# Designing a minibinder for the PKD domain of Polycystin-1

The target is the PKD domain of human Polycystin-1.

Target sequence: GLVLWASSKVVAPGQLVHFQILLAAGSAVTFRLQVGGANPEVLPGPRFSHSFPRVGDHVVSVRGKNHVSWAQAQVRIVVLEAVSGL

Starting binder sequence: SFEEFMDKHGKEIMEIFKEIMKDEEAVEKFKERMEKLLKEVGGDDSVEITPNNGGGYSMALVMPDTEENLKKFLELMREMKKEIEQ

In silico complex, binder last:
């Protein structure tokens, strides 16, 4: 199995969210990241950070794949405009 | 820091996840307890758990990675380990 951990649920535009991918088993794993409707990209490793430039909901999906198996997890990140004075 | 926490405890955490993900009842118990913890710490109170295509489960969680929360998470994982061994 695969665990996707995100450090924040709700952020301001441009604010980084930190992610950790944990694998229970498997070797020679390639991780692919997809954010919203963007094209998937290959991650260099199981730790990454991402910022979101636009207000709204963004689904962050990660797939880990090797020769014999694959696993996928996703999390929804909510981007809200910062309220003045808060 | 989160990175230091994962360097120290990541292997233990992954081994416990591995055991939890073998058993549907363990997965359900873990989900219930993790969601309770997330409510306590102000995270997203939903833990998304997805069946893998080849068996087993993957999951996503959102929790702020403060030192206090990381300690609570580790404590929960260790409690689950004891229960699984029962």
């Amino acid at each position: 199995g695969l665990v996707l951990w995100a450090s924040s649920k709700v952020v301001a535009p441009g604010q980084l969210v930190h992610f950790q991918i944990l694998l229970a088993a498997g070797s020679a794993v390639t991780f692919r990241l997809q954010v919203g409707g963007a094209n998937p990209e290959v991650l260099p490793g199981p730790r990454f950070s991402h910022s979101f430039p636009r207000v709204g909901d963004h689904v962050v999906s990660v797939r880990g794949k090797n020769h014999v198996s694959w696993a996928q997890a996703q999390v929804r990140i909510v981007v809200l405009e910062a309220v003045s004075g808060l | 820091s989160f990175e230091e926490f994962m360097d120290k405890h990541g292997k233990e955490i992954m081994e416990i996840f591995k055991e939890i993900m073998k058993d549907e009842e363990a997965v359900e118990k873990f989900k219930e307890r993790m969601e309770k913890l997330l409510k306590e710490v102000g995270g997203d109170d939903s833990v998304e758990i997805t069946p893998n295509n080849g068996g087993g489960y993957s999951m996503a969680l959102v929790m702020p990675d403060t030192e206090e929360n990381l300690k609570k998470f580790l404590e929960l994982m260790r409690e689950m380990k004891k229960e699984i061994e029962q």

All structures and binding effects here are model predictions, and experiments might show something different.

## The binder's helices and the loop after strand 2

The first candidate carries E3Y in helix 1, and predicted binding is about the same as for the starting design. The binder's Glu3 forms a salt bridge with target Arg47. Tyr3 instead lies against target His18 and Arg47 and hydrogen bonds to the backbone of Phe19 and Phe48. Binder Phe2 gains contacts too, but Ser58 and Met63 each give up a hydrogen bond, so gains and losses may cancel. The starting design remains the incumbent.

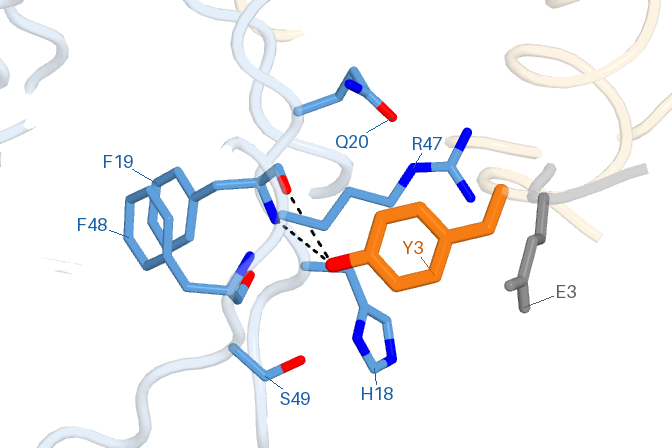
E3Y near target His18, Phe19, Arg47 and Phe48, with the old side chain in gray, the new one in orange and target residues in blue. Only one of the repeated predictions is pictured each time, with dashes for its possible hydrogen bonds; a bond that most other predictions lack is treated as absent in the text.

With M63E, in the loop after strand 2, predicted binding is weaker. The binder's Met63 rests against target Trp5, and its backbone hydrogen bonds to Trp5 and Ala6. The glutamate version cannot be placed on the target with confidence, so its contacts are unknown. A plausible cause is that a carboxylate, which is costly to strip of water, replaces a nonpolar side chain beside the indole ring. Met63 stays.

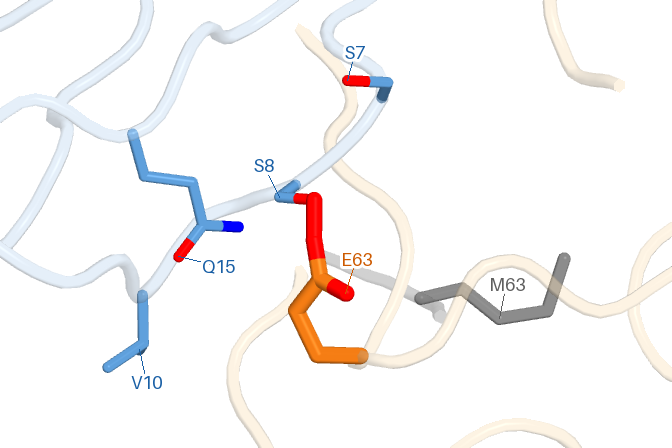
M63E, with the old binder laid onto the new pose and target Ser7, Ser8, Val10 and Gln15 drawn.

F17S, in helix 1, slightly decreases predicted affinity. The binder's Phe17 covers target Val3 and Leu22, whereas the small, polar serine touches only Leu23. Binder Met21 and Leu61 pick up contacts with target Leu23 and Val3 respectively, which may partly make up for the missing ring. The salt bridge from binder Asp44 to target Lys9 also disappears. The edit is dropped.

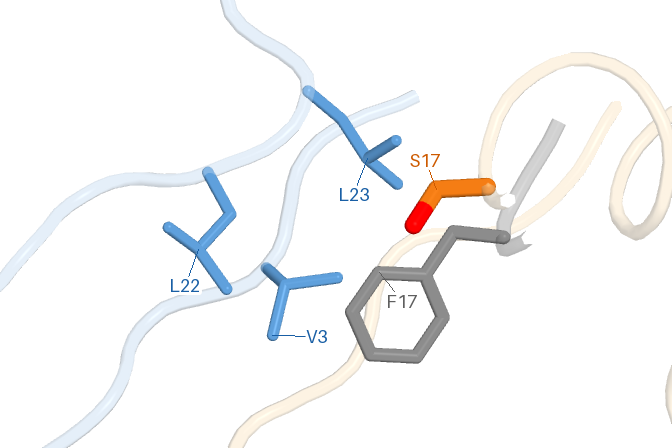
F17S beside target Val3, Leu22 and Leu23.

The candidate with F73I, in helix 3, is expected to be a weaker binder. Both phenylalanine and isoleucine reach target Trp5, but a short, branched side chain probably fits the indole less well than an aromatic ring does. Elsewhere, binder Asn53 leaves target Trp70, Ser58 loses its hydrogen bond to target Leu2, and Asp44 loses its salt bridge, so the cost may not be purely local. Phe73 is retained.

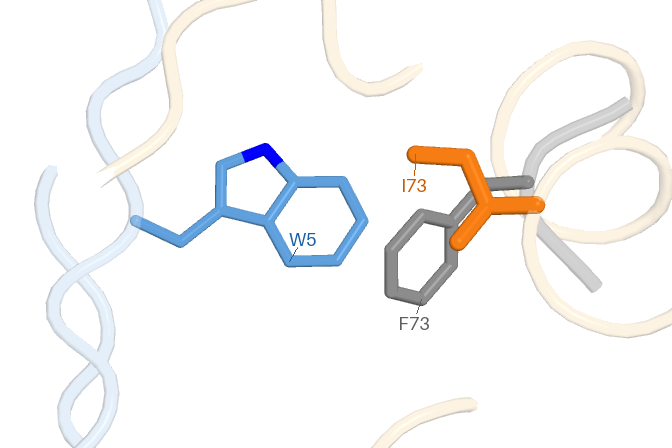
F73I next to target Trp5.

## Strand 2 and helix 1 of the binder

L61F changes strand 2, and predicted binding is stronger. The binder's Leu61 pairs through backbone hydrogen bonds with target Leu4 and Ala6, as neighbouring strands do in a sheet, while its side chain meets Trp5. Phe61 keeps all of this and also reaches target Val3. Alternate residues of a strand point the same way, so Val3 and Trp5 form a shared hydrophobic surface, which the larger ring seems to cover more fully. This candidate becomes the incumbent.

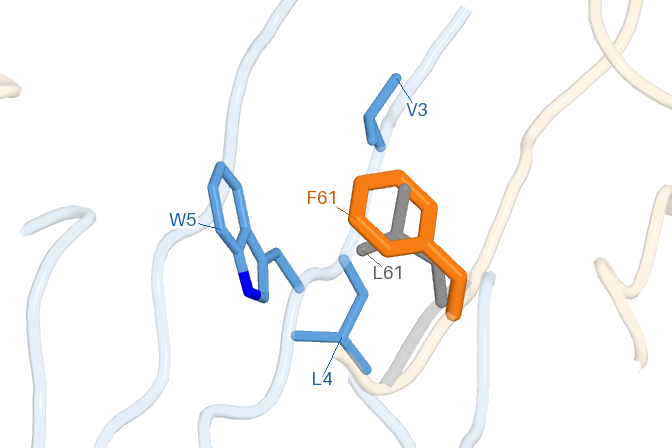
L61F alongside target Val3, Leu4 and Trp5.

At the next position on the strand, V62W makes predicted binding far weaker. The binder's Val62 sits among target Ala6, Ser8, Lys9 and Val75. With tryptophan there, no reliable arrangement of the complex emerges. The likely explanation is that a site suited to valine has no room for an indole, and forcing one in would disturb the backbone pairing on either side. The incumbent keeps Val62.

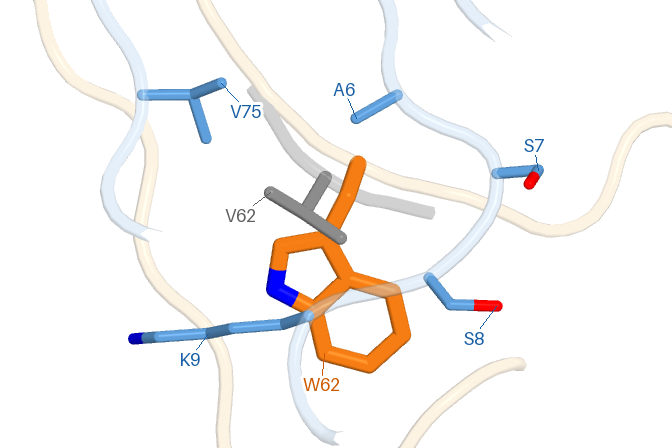
V62W with target Ala6, Ser7, Ser8, Lys9 and Val75.

M6F, in helix 1, leaves predicted binding essentially unchanged. The binder's Met6 touches target Trp5 and Gln20, and Phe6 holds both while extending to Leu22. Binder Phe2 also gains target His18 and Phe19. Methionine apparently already supplies the nonpolar bulk that is useful here, and the edit is not carried forward.

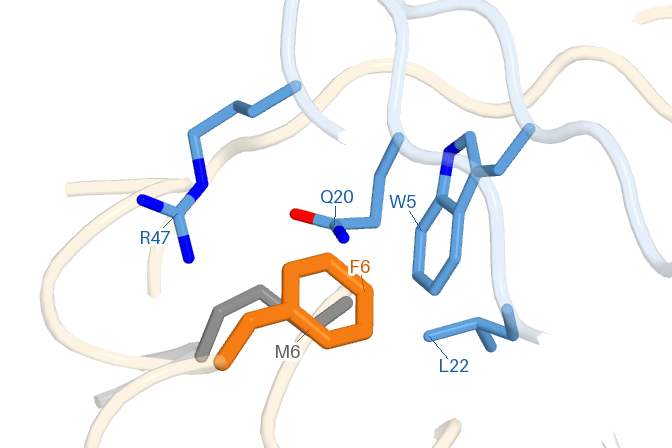
M6F among target Trp5, Gln20, Leu22 and Arg47.

Further along helix 1, K18Y yields about the same predicted affinity. The binder's Lys18 lies against target Ala24, and tyrosine spans both Ala24 and Ala25, small residues that probably offer a ring little to bury. Binder Asp45 gains a salt bridge to target Lys9, while Met6 loses its contacts and Asp7 loses its salt bridge to target Arg47. The incumbent stands.

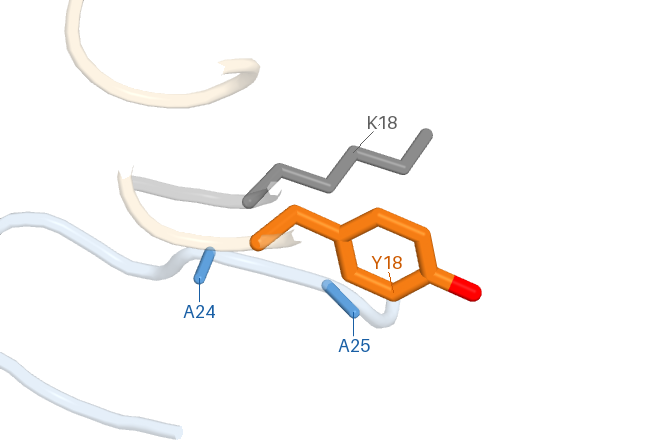
K18Y beside target Ala24 and Ala25.

With M6N, also in helix 1, the modelled interface deteriorates. Asparagine gives up methionine's contacts with target Trp5 and Gln20 and touches Leu22 instead. Binder Phe2 likewise moves from target Trp5 to Ile21 and Leu22, suggesting that the helix shifts. Since methionine and phenylalanine perform alike, position 6 seems to need a sizeable hydrophobic side chain to seat the helix. Met6 stays.

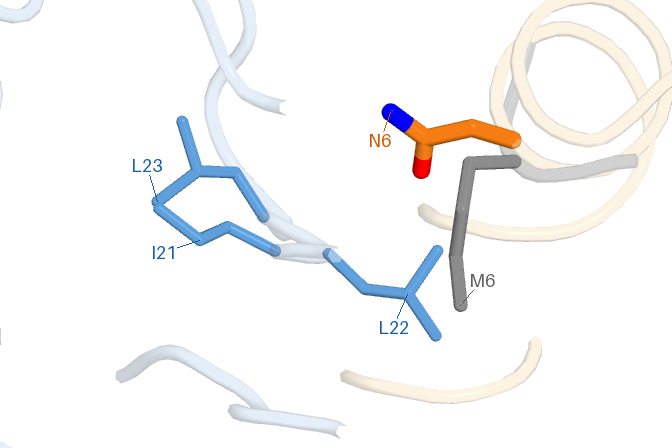
M6N, with the old binder laid onto the new pose and target Ile21, Leu22 and Leu23 drawn.

## The binder's strands and adjoining loops

N52W, in strand 1, reduces predicted binding. The binder's Asn52 touches target Ala71, and tryptophan spreads across Ser69, Trp70 and Ala71. Meanwhile, binder Met6 loses target Trp5 and Gln20, and Asp7 loses target Arg47. The bulky ring may nudge the binder out of position, although the same losses accompany K18Y at no evident cost, so the contacts do not fully explain the result. The edit is discarded.

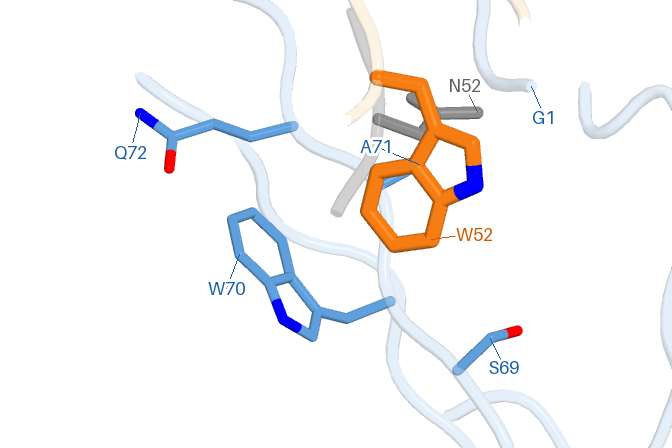
N52W near target Ser69, Trp70, Ala71 and Gln72.

Predicted affinity holds roughly steady with N53Y, in the adjoining loop. Asparagine and tyrosine both lean on target Trp70, and the ring finds no additional partner. Placing an aromatic residue beside this tryptophan brings no clear benefit, so the binder keeps Asn53.

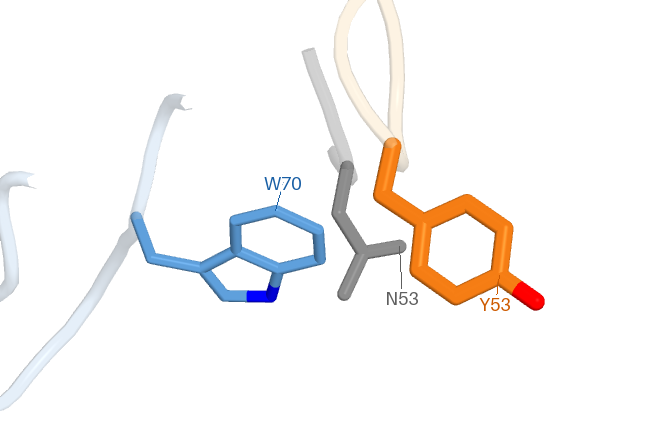
N53Y next to target Trp70.

F61Y adds a hydroxyl to the ring on strand 2, and predicted affinity decreases. The binder's Tyr61 has the same partners as Phe61, touching target Val3 and Trp5 and pairing with the backbone of Leu4 and Ala6. The hydroxyl makes no hydrogen bond to the target, so the penalty may come from putting a polar group in a hydrophobic site. Binder Met6 and Asp7 again lose their contacts. Phe61 remains.

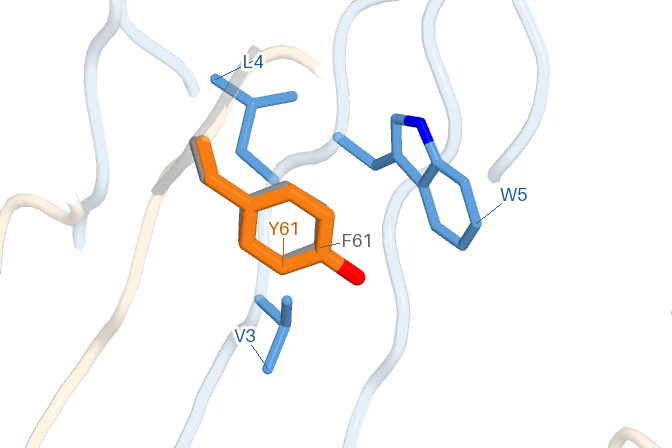
F61Y alongside target Val3, Leu4 and Trp5.

The candidate with N52V, in strand 1, is expected to bind about as well as the incumbent. Valine touches target Ala71 just as asparagine does, and the salt bridge to target Lys9 passes from binder Asp44 to Asp45. Taken with N52W, this suggests that size matters more than polarity at position 52. Asn52 is kept.

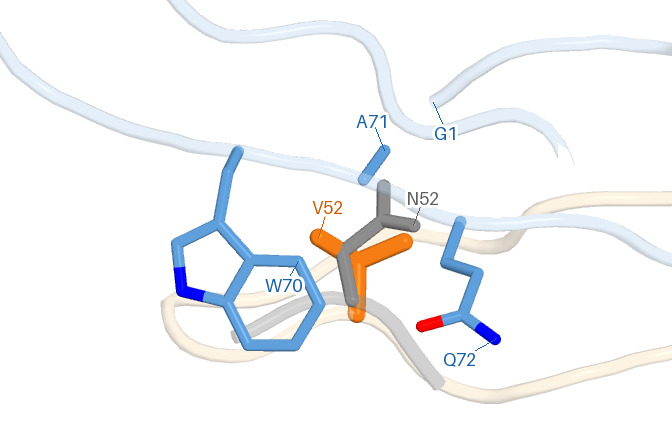
N52V near target Gly1, Trp70, Ala71 and Gln72.

With D65P, in the loop after strand 2, the modelled interface improves. The binder's Asp65 only grazes target Ser7, whereas proline settles against it. Proline also removes a charge and restricts the backbone, which may steady the loop as it leaves the paired strand. Binder Met21 gains target Val3, and the improvement comes despite losses that include the salt bridge from Asp7 to target Arg47. The new incumbent carries L61F and D65P.

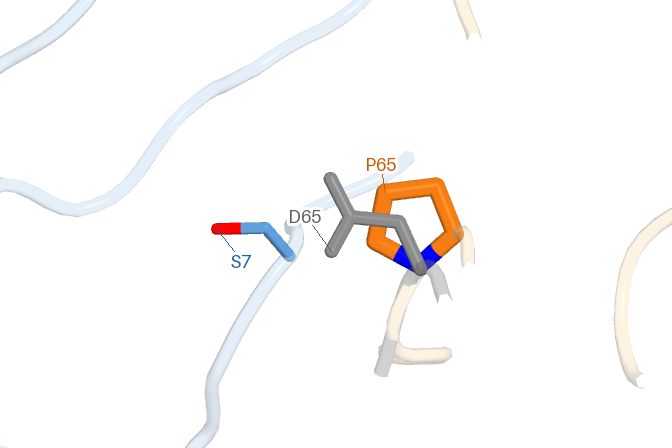
D65P beside target Ser7.

G56S, in strand 2, makes no appreciable difference to predicted binding. The binder's Gly56 has no consistent partner on the target, and serine merely brushes target Gly1. A small side chain seems to fit without contributing much. Binder Met6 regains target Trp5 and Asp7 regains Arg47, while Asp44 lets go of target Lys9. The edit is not adopted.

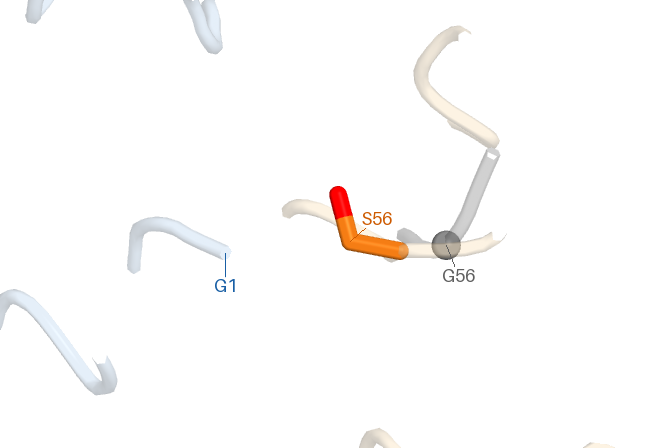
G56S near target Gly1.

## The middle of the binder's helix 1

Predicted binding is much the same after G10K. The binder's Gly10 makes no lasting contact, while lysine reaches target Leu22, presumably through the hydrocarbon part of its side chain. Binder Glu48 and Ala60 also meet target Gln74, and Met21 loses target Val3. The added contacts may be too peripheral to matter, and the incumbent keeps Gly10.

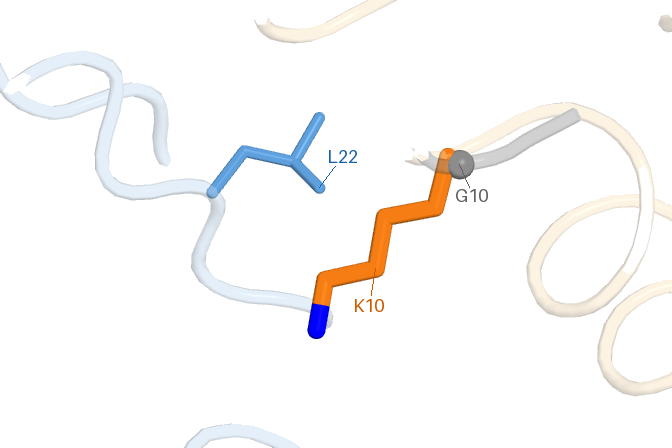
G10K next to target Leu22.

One helical turn further on, M14E slightly increases predicted affinity. The binder's Met14 touches target Leu22. Glutamate preserves that contact, adds Leu23 and hydrogen bonds to the Leu23 backbone. Its methylene groups can lie against the leucines while its carboxylate finds a polar partner, which may be why a charge suits this spot. Binder Met6 and Asp7 also recover target Trp5 and Arg47 respectively, and Met21 moves from target Val3 to Ala24. This candidate becomes the incumbent.

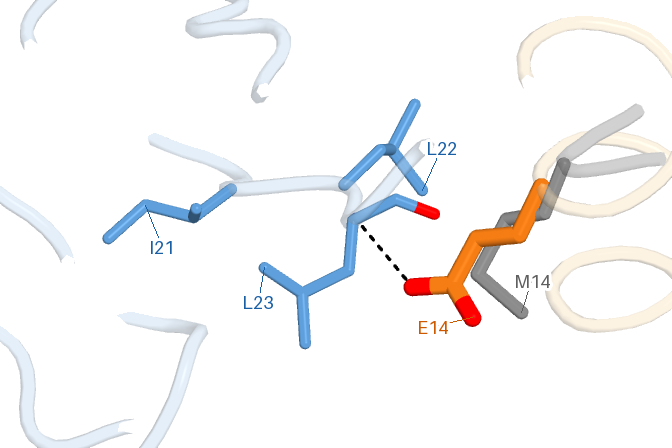
M14E beside target Ile21, Leu22 and Leu23.

## The whole interface

The best design combines L61F, D65P and M14E. Its interface is modelled with confidence, and its predicted binding is far stronger than that of the starting design.

Final binder sequence: SFEEFMDKHGKEIEEIFKEIMKDEEAVEKFKERMEKLLKEVGGDDSVEITPNNGGGYSMAFVMPPTEENLKKFLELMREMKKEIEQ

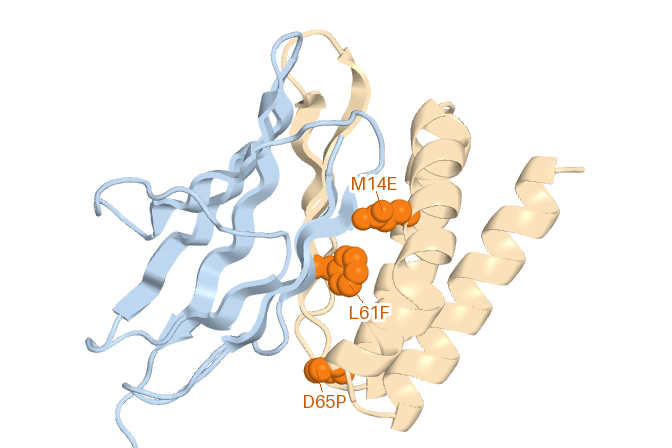
The final complex, with the target in pale blue, the binder in pale orange and the side chains changed by M14E, L61F and D65P as orange spheres.

The predictions favor a binder that pairs a strand with the backbone of target Leu2, Leu4 and Ala6, here through Met59, Phe61 and Met63, and surrounds target Val3 and Trp5 with hydrophobic side chains. At binder position 61, phenylalanine does better than leucine or tyrosine. The surrounding positions favor methionine or phenylalanine at 6, methionine at 63, phenylalanine at 73 and, more mildly, phenylalanine at 17. Binder Phe2 and Leu70 also touch target Trp5, but they are untested, as is Met59.

Around this core, the predictions favor a compact valine at binder position 62, proline at 65 against target Ser7 and, by a small margin, glutamate at 14 within reach of the target's Leu23 backbone. The substitutions tried at binder positions 3, 10, 18, 53 and 56 change little. Salt bridges to target Lys9 and Arg47 come and go without consistently tracking predicted affinity.

The changes to avoid, on these predictions, are polar or charged replacements at binder positions 6, 17, 61 and 63, loss of the ring at 73, and tryptophan at 52 or, above all, at 62.